Interviewer: What chemical problem does this site pose?

Designer: The target, a DUF1433 domain-containing protein from Staphylococcus epidermidis, presents strands and loops that mix charged, polar and greasy side chains. A nanobody must cover the greasy parts without stranding polar groups away from water. All structures and outcomes here are computed, and none is confirmed by experiment.

Interviewer: The target sequence is: MKRKSQKQNIMMNKKKITLFLKYNMKDFRGIKFTEHKRNQMGNFVFKGYVNDDKNKNFTATAYHDDDYQFEGTIGWSEGLSELEKVDLKSVSEIKKEEKNKKDEN

The starting nanobody is: QVQLQESGGGLVQAGGSLRLSCAVSGITVSKYMMYWYRQAPGKQRELVAIIAVVNRTQYADSAKGRFTISRDNTKNTVYLQMDNLKPEDTAVYYCNAYTFRGDYWGQGTQVTVSS

This is the structural model for those sequences.
């Protein structure tokens, strides 16, 4: 079984977190990541904010048990929660919908 | 201001149980991942248990099957139920919240397990 490197996991998860926020926020205009770490249980944890506004910040976790892949476990600041859409979609759901749109054309 | 205050530690015989509490103010515990760590004298602080925003839990191998992390959102409090305690569980136990704004820690509560 082949495992992705830590650098590959960090890059992939930043893309997944960005995709998640892009589809689940009302007014997504950009994202900045300020910190990431790996905790003692092997999870990747990411901090950042959106829309150039540090009051719209997040803490996102990609679980070791999910093959280090972010799906939607995210802590939202009050400022970011205000932009949250009603029916949130996981990364897997978003990707499935994007594939379905391509197939319809 | 974020404050975390642990309680519920004490002296207990091996095989016994304790429930630790972490009362939290300044943040809403349901919106953040919450952590329990412990530190024995002369050892590095180790992560024991995690509870995620959606109540997904995760445990260190040393705690699996014996410890249970939970939270009560109406009391803004996180718990660590510790069963079948062993002398090697003796440590100061810390509650932690890792947020964008800061890495917040309580003062700790001593757990001492006698043989």
């Amino acid at each position: 079984m082949k495992r992705k490197s830590q650098k590959q996991n960090i890059m992939m998860n930043k893309k997944k977190i960005t995709l998640f926020l892009k589809y689940n926020m009302k007014d997504f205009r950009g994202i900045k990541f300020t910190e990431h770490k790996r905790n003692q249980m092997g999870n990747f944890v990411f901090k950042g904010y959106v829309n150039d506004d540090k009051n719209k910040n997040f803490t996102a976790t990609a679980y070791h048990d999910d093959d280090y892949q972010f799906e939607g476990t995210i802590g939202w600041s009050e400022g970011l929660s205000e932009l949250e859409k009603v029916d949130l979609k996981s990364v897997s759901e978003i990707k499935k919908e994007e594939k379905n749109k391509k197939d319809e054309n | 201001q974020v404050q975390l205050q642990e309680s519920g530690g004490g002296l207990v015989q091996a095989g016994g149980s304790l429930r630790l509490s972490c009362a939290v103010s300044g943040i809403t515990v349901s919106k953040y991942m919450m952590y329990w760590y412990r530190q024995a004298p002369g050892k590095q602080r180790e992560l024991v248990a995690i509870i995620a925003v959606v109540n997904r839990t995760q445990y260190a191998d040393s705690a699996k099957g014996r410890f249970t992390i939970s939270r009560d959102n109406t009391k803004n409090t996180v718990y660590l139920q510790m069963d079948n305690l062993k002398p090697e569980d003796t440590a100061v136990y810390y509650c932690n919240a890792y947020t964008f704004r800061g890495d917040y820690w309580g003062q700790g509560t001593q757990v001492t397990v006698s043989s």

Numbering runs sequentially along each chain, with no antibody scheme, and the best design so far is the template. What is the expected affinity change for Tyr98Asn with Arg101Gln?

Designer: A decrease. In the binder's CDR3, Tyr98 hydrogen-bonds to target Glu35 and lies against Lys37, Val45 and Lys47, whereas asparagine only bonds to Lys47. Binder Arg101 bonds to target Asn55, while glutamine just grazes Asn57. Elsewhere, binder Lys31 gains a backbone hydrogen bond with target Trp76, and binder Leu47 leaves target Asn39. Neither change can be blamed alone.

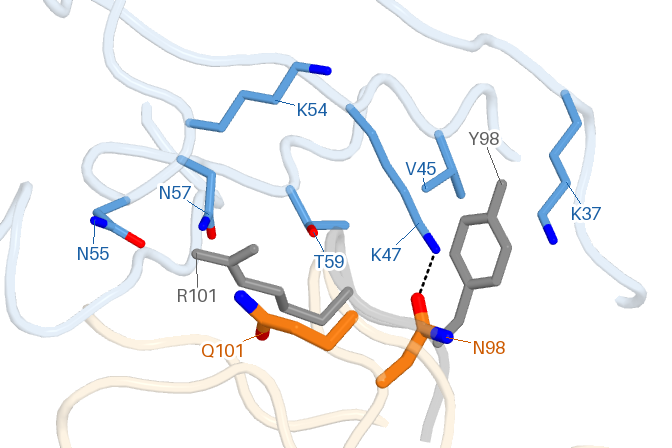
Tyr98Asn and Arg101Gln, old side chains gray and new orange, with target residues including Lys47, Asn55 and Asn57 in blue. Only one of the repeated predictions is pictured each time, with dashes for its possible hydrogen bonds; a bond that most other predictions lack is treated as absent in the text.

Interviewer: True or false: Tyr35Ala with Tyr59Ser would outperform the template.

Designer: False, it is predicted to bind far worse. Binder Tyr35 in CDR1 only brushes target Asn39 and Val45, and Tyr59 in CDR2 brushes target Met41. Yet the variant cannot be placed reliably, which such light contacts do not explain.

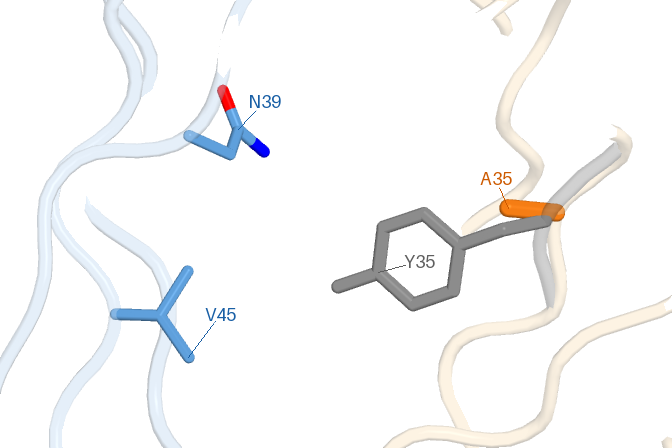
Tyr35Ala laid onto the template's pose, near target Asn39 and Val45.

Interviewer: Can Arg56Tyr out-bind the template?

Designer: No, it falls far short in the prediction, with no dependable binding position. This CDR2 arginine rests on target Tyr63 and forms a salt bridge with Asp66. Tyrosine offers a ring but no positive charge, so the lost pairing is a likely cause.

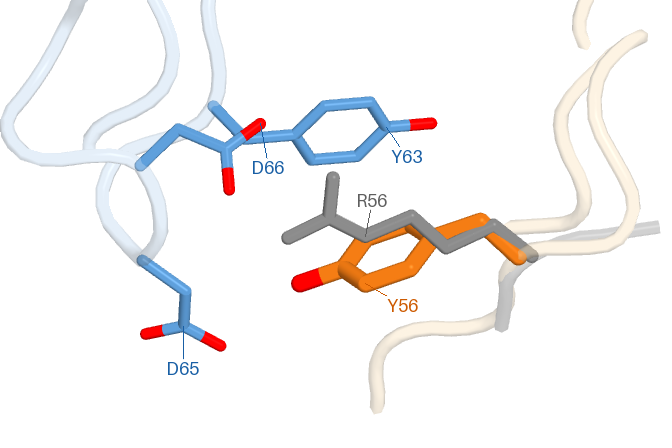
Arg56Tyr laid onto the template's pose, near target Tyr63, Asp65 and Asp66.

Interviewer: Does Phe100Ser hurt binding?

Designer: Yes, predicted binding suffers badly. This CDR3 ring nestles among target Thr34, Gly48, Tyr49, Lys54 and Asn57. Small, polar serine presumably cannot fill that space, and the variant finds no convincing fit.

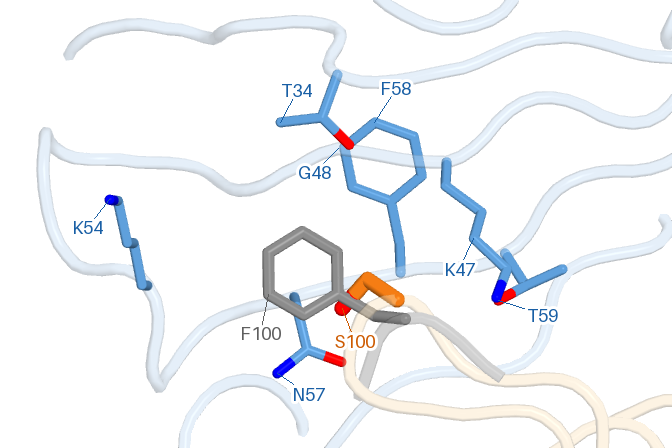
Phe100Ser with target Thr34, Gly48, Lys54 and Asn57.

Interviewer: Would Val53Ser with Arg56Phe bind any differently?

Designer: Yes, far more weakly as modelled, with its placement uncertain. Binder Val53 in CDR2 only skims target Ile74 and Gly75. Phenylalanine again removes the charge facing target Asp66, though the serine may contribute too.

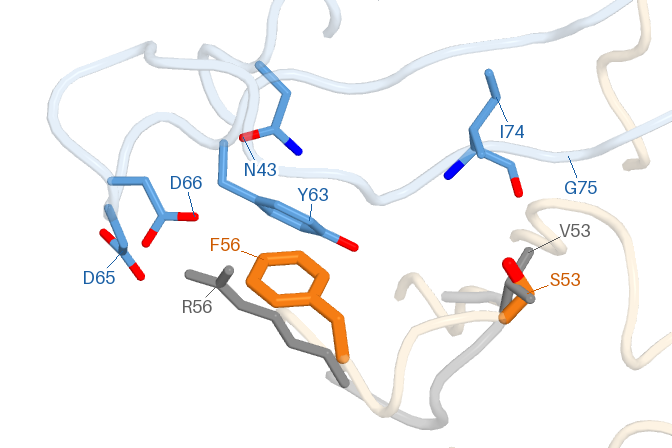
Val53Ser and Arg56Phe laid onto the template's pose, near target Tyr63, Asp66, Ile74 and Gly75.

Interviewer: What affinity change is expected from Tyr98Val with Phe100Pro?

Designer: A large decrease, and no trustworthy complex emerges. Both CDR3 rings go, one from beside target Val45 and the other from beside target Tyr49. Valine cannot replace the hydroxyl's bond to target Glu35, and proline may also distort the loop.

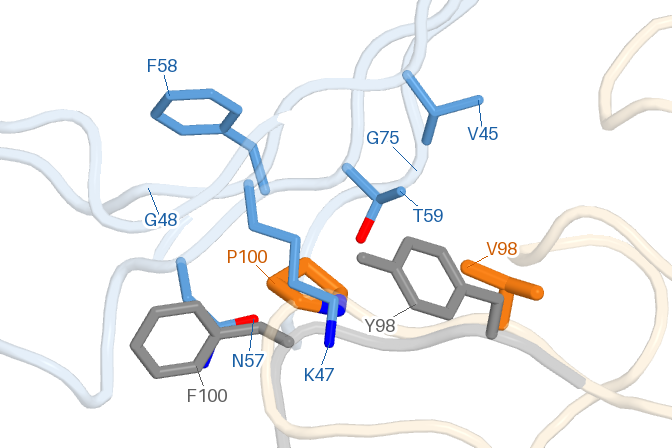
Tyr98Val and Phe100Pro laid onto the template's pose, near target Val45, Lys47, Gly48 and Asn57.

Interviewer: True or false: Met33Tyr with Thr99Ile would beat the template.

Designer: False, it is predicted to underperform. Binder Met33 in CDR1 touches target Thr61, while tyrosine also reaches Thr59 and Thr73 and hydrogen-bonds to Thr61 and Thr73. In CDR3, isoleucine keeps the backbone bond to target Lys47, but binder Arg101 loses its bond to target Asn55. Extra contacts need not make a better design.

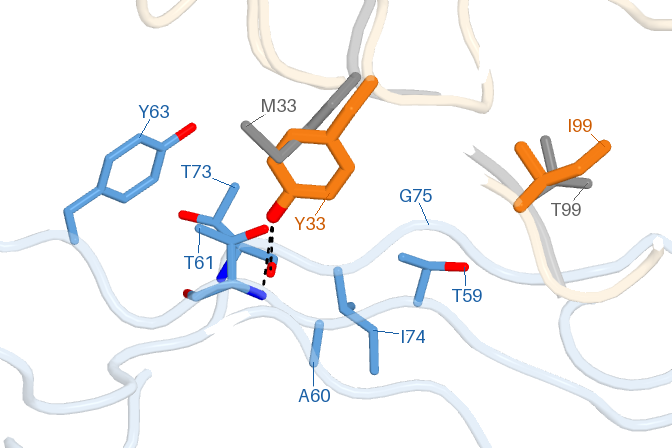
Met33Tyr and Thr99Ile with target Thr59, Thr61 and Thr73.

Interviewer: Can Phe100Tyr out-bind the template?

Designer: No, it is a predicted tie. Tyrosine sits against the same target residues as phenylalanine, suggesting that the ring does the work and the hydroxyl is merely tolerated. The template keeps Phe100.

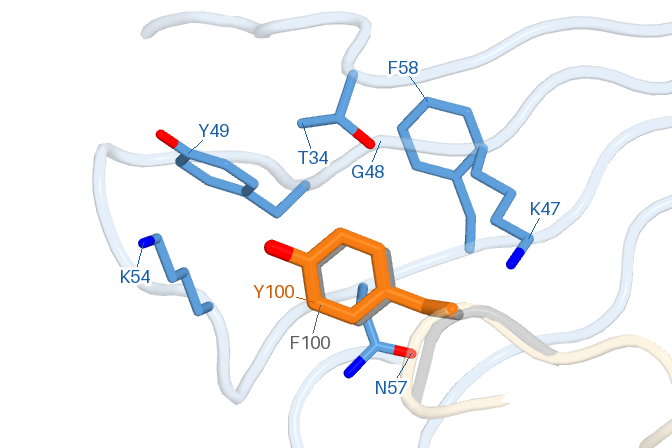
Phe100Tyr with target Thr34, Gly48, Tyr49, Lys54 and Asn57.

Interviewer: Does Ala52Tyr with Tyr98Met hurt binding?

Designer: Yes, severely in the prediction, leaving no reliable arrangement. Binder Ala52 in CDR2 lightly meets target Tyr63 and Thr73, where tyrosine might crowd. Methionine lacks both Tyr98's ring and its hydroxyl for target Glu35. Either change could be responsible.

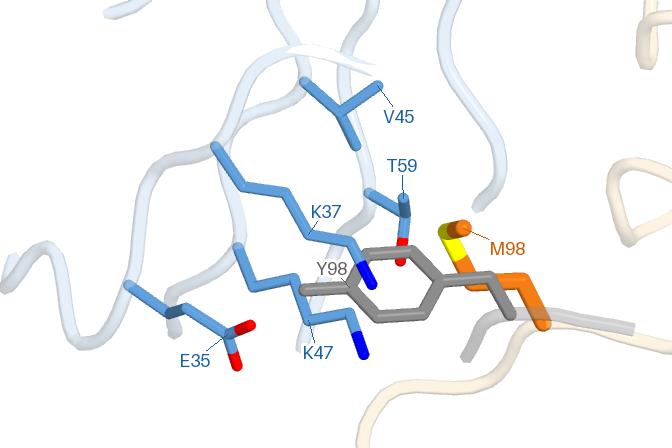
Tyr98Met with target Glu35, Lys37, Val45 and Lys47.

Interviewer: Would Ile50Asp with Val53Thr bind any differently?

Designer: Yes, more strongly as computed. In CDR2, Ile50 leans on target Met41, whereas aspartate only skirts Asn39, Met41 and Asn43. Threonine turns valine's faint contact into a hydrogen bond to the backbone of target Ile74, while binder Met33 leaves target Thr61. The new bond plausibly helps, but neither change is isolated. Both enter the template.

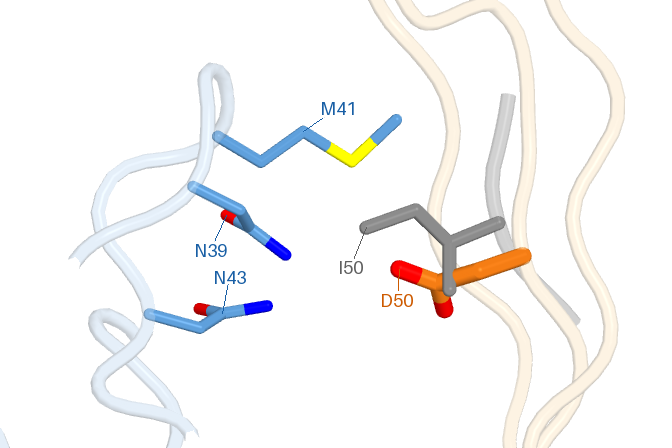
Ile50Asp with target Asn39, Met41 and Asn43.

Interviewer: On that template, what is the expected affinity change for Tyr35Trp with Tyr98His?

Designer: A steep decrease, without a credible docking position. Tryptophan may be too bulky where binder Tyr35 approaches target Asn39 and Val45, and histidine may be too short to reach target Glu35. Their effects cannot be separated.

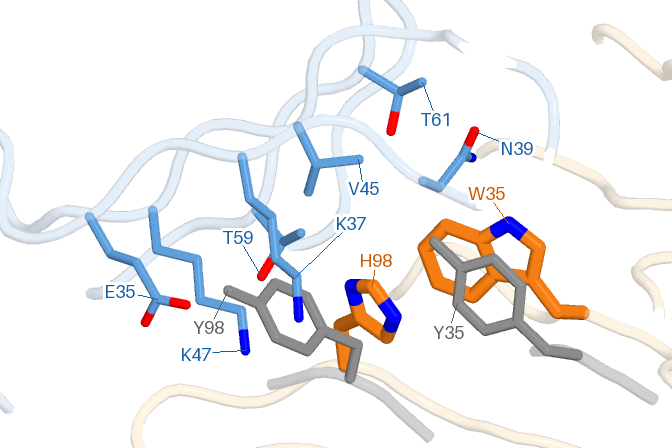
Tyr35Trp and Tyr98His with target Glu35, Asn39, Val45 and Lys47.

Interviewer: True or false: Tyr35Thr alone would outperform the template.

Designer: False, its predicted binding is much weaker. Threonine makes no lasting target contact, although binder Met33 regains target Thr61 and binder Thr53 settles against target Ile74. Since Tyr35 hardly touches the target, it may matter by supporting neighbouring binder residues.

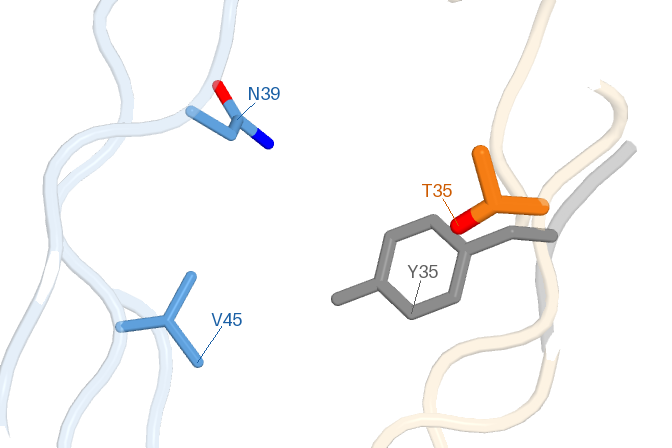
Tyr35Thr with target Asn39 and Val45.

Interviewer: Can Ala52Pro out-bind the template?

Designer: No, it is expected to fall short. Proline presses on target Tyr63 and Thr73, which alanine only grazes, and binder Thr53 and Val54 gain packing with target Ile74 and Thr73, respectively. These contacts do not explain the loss, though proline might strain CDR2.

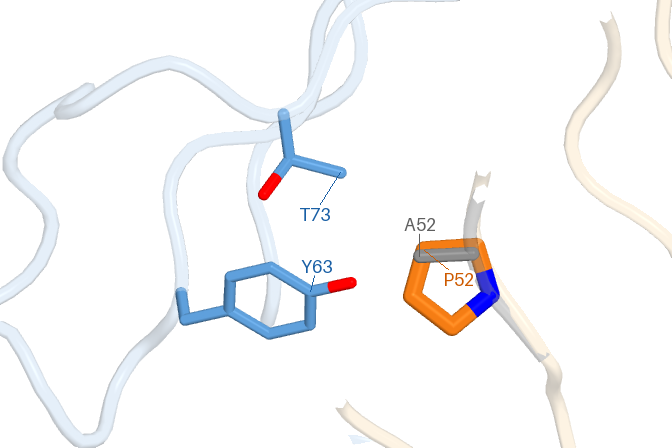
Ala52Pro with target Tyr63 and Thr73.

Interviewer: Does Arg56Pro with Tyr98Lys hurt binding?

Designer: Yes, modelled binding drops sharply, and the binder's position becomes unclear. Proline cannot form arginine's salt bridge to target Asp66. Lysine replaces a ring with a positive charge near target Lys37 and Lys47, which may repel it.

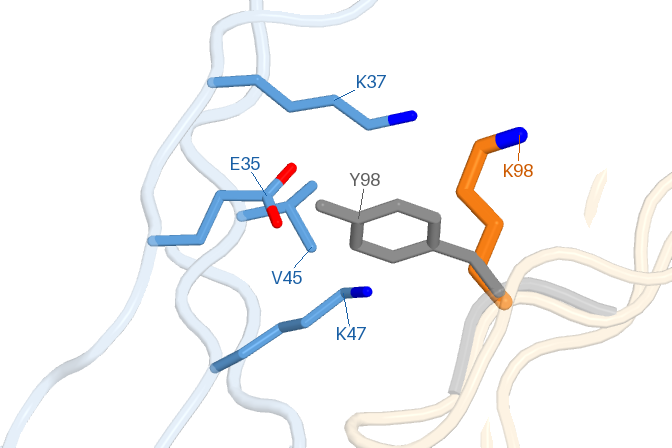
Tyr98Lys laid onto the template's pose, near target Glu35, Lys37, Val45 and Lys47.

Interviewer: Would Thr53Asn leave the nanobody binding any differently?

Designer: Yes, it is predicted to bind more strongly, and it becomes the template. Asparagine bonds to the backbone of target Ile74, as threonine does, while binder Gln58 loses its hydrogen bond to target Asn43. The contacts leave the gain unexplained, though the longer amide may reach that backbone more comfortably.

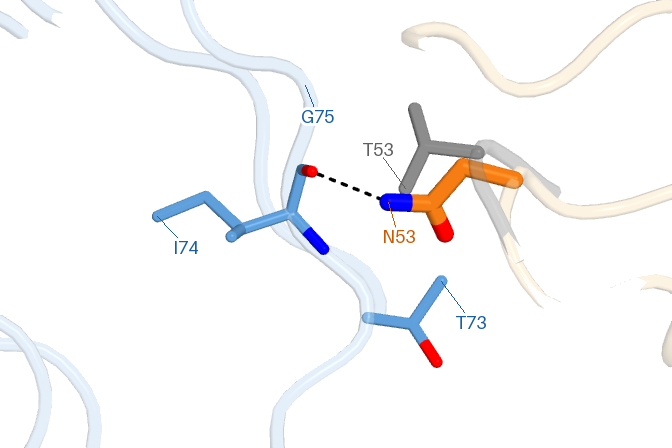
Thr53Asn with target Thr73, Ile74 and Gly75.

Interviewer: What affinity change is expected for Tyr35Glu?

Designer: A decrease. Glutamate keeps a glancing contact with target Asn39 but loses Val45, while binder Gln58 recovers its bond to target Asn43. A flexible, charged side chain probably substitutes poorly for whatever support the tyrosine provides.

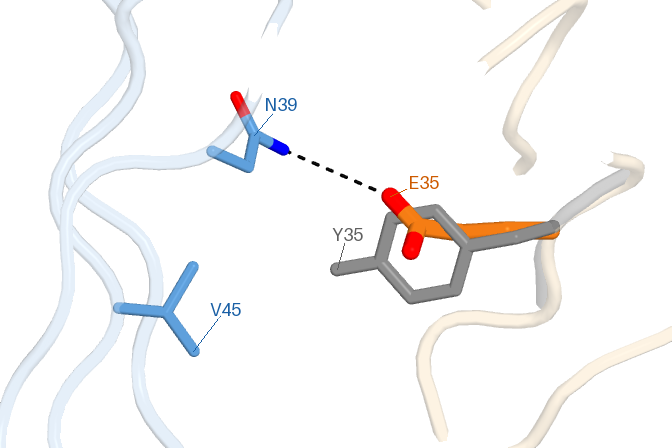
Tyr35Glu with target Asn39 and Val45.

Interviewer: Which design comes out best overall?

Designer: The one carrying Ile50Asp and Val53Asn relative to the start. It is predicted to bind better than the starting nanobody, with moderate confidence in its interface.

Its sequence is: QVQLQESGGGLVQAGGSLRLSCAVSGITVSKYMMYWYRQAPGKQRELVADIANVNRTQYADSAKGRFTISRDNTKNTVYLQMDNLKPEDTAVYYCNAYTFRGDYWGQGTQVTVSS

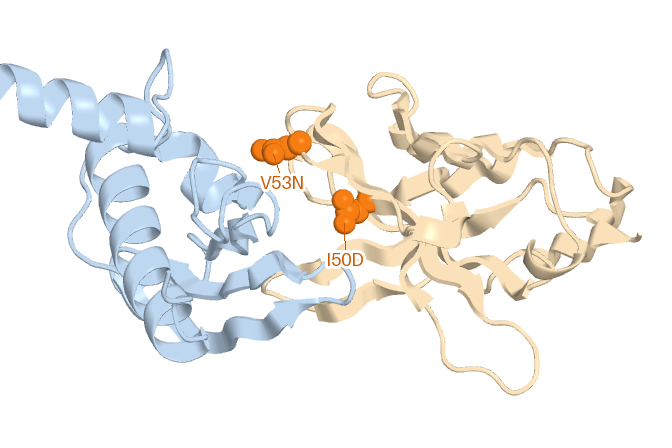
The whole final complex, target pale blue and binder pale orange, with the side chains changed by Ile50Asp and Val53Asn as orange spheres.

Interviewer: So what does this target want from a binder?

Designer: The predictions favor aromatic rings in CDR3: tyrosine at 98, facing target Glu35 and the neighbouring lysines, and phenylalanine or tyrosine at 100. The case for Tyr98 is less direct, because it never changes alone. They also favor Arg56 opposite target Asp66 and Tyr63, and binder Tyr35 despite its faint contacts. Framework Arg45 and Leu47 meet the target's Gln40 loop, but remain untested.

The room for improvement appears in CDR2, where position 53 prefers asparagine to threonine for facing the backbone of target Ile74. Binder Asp50 accompanies that gain, with its own share unknown. The predictions argue against giving up the CDR3 rings, removing the charge at 56, replacing Tyr35 or putting proline at 52, and against judging a change simply by the contacts it adds.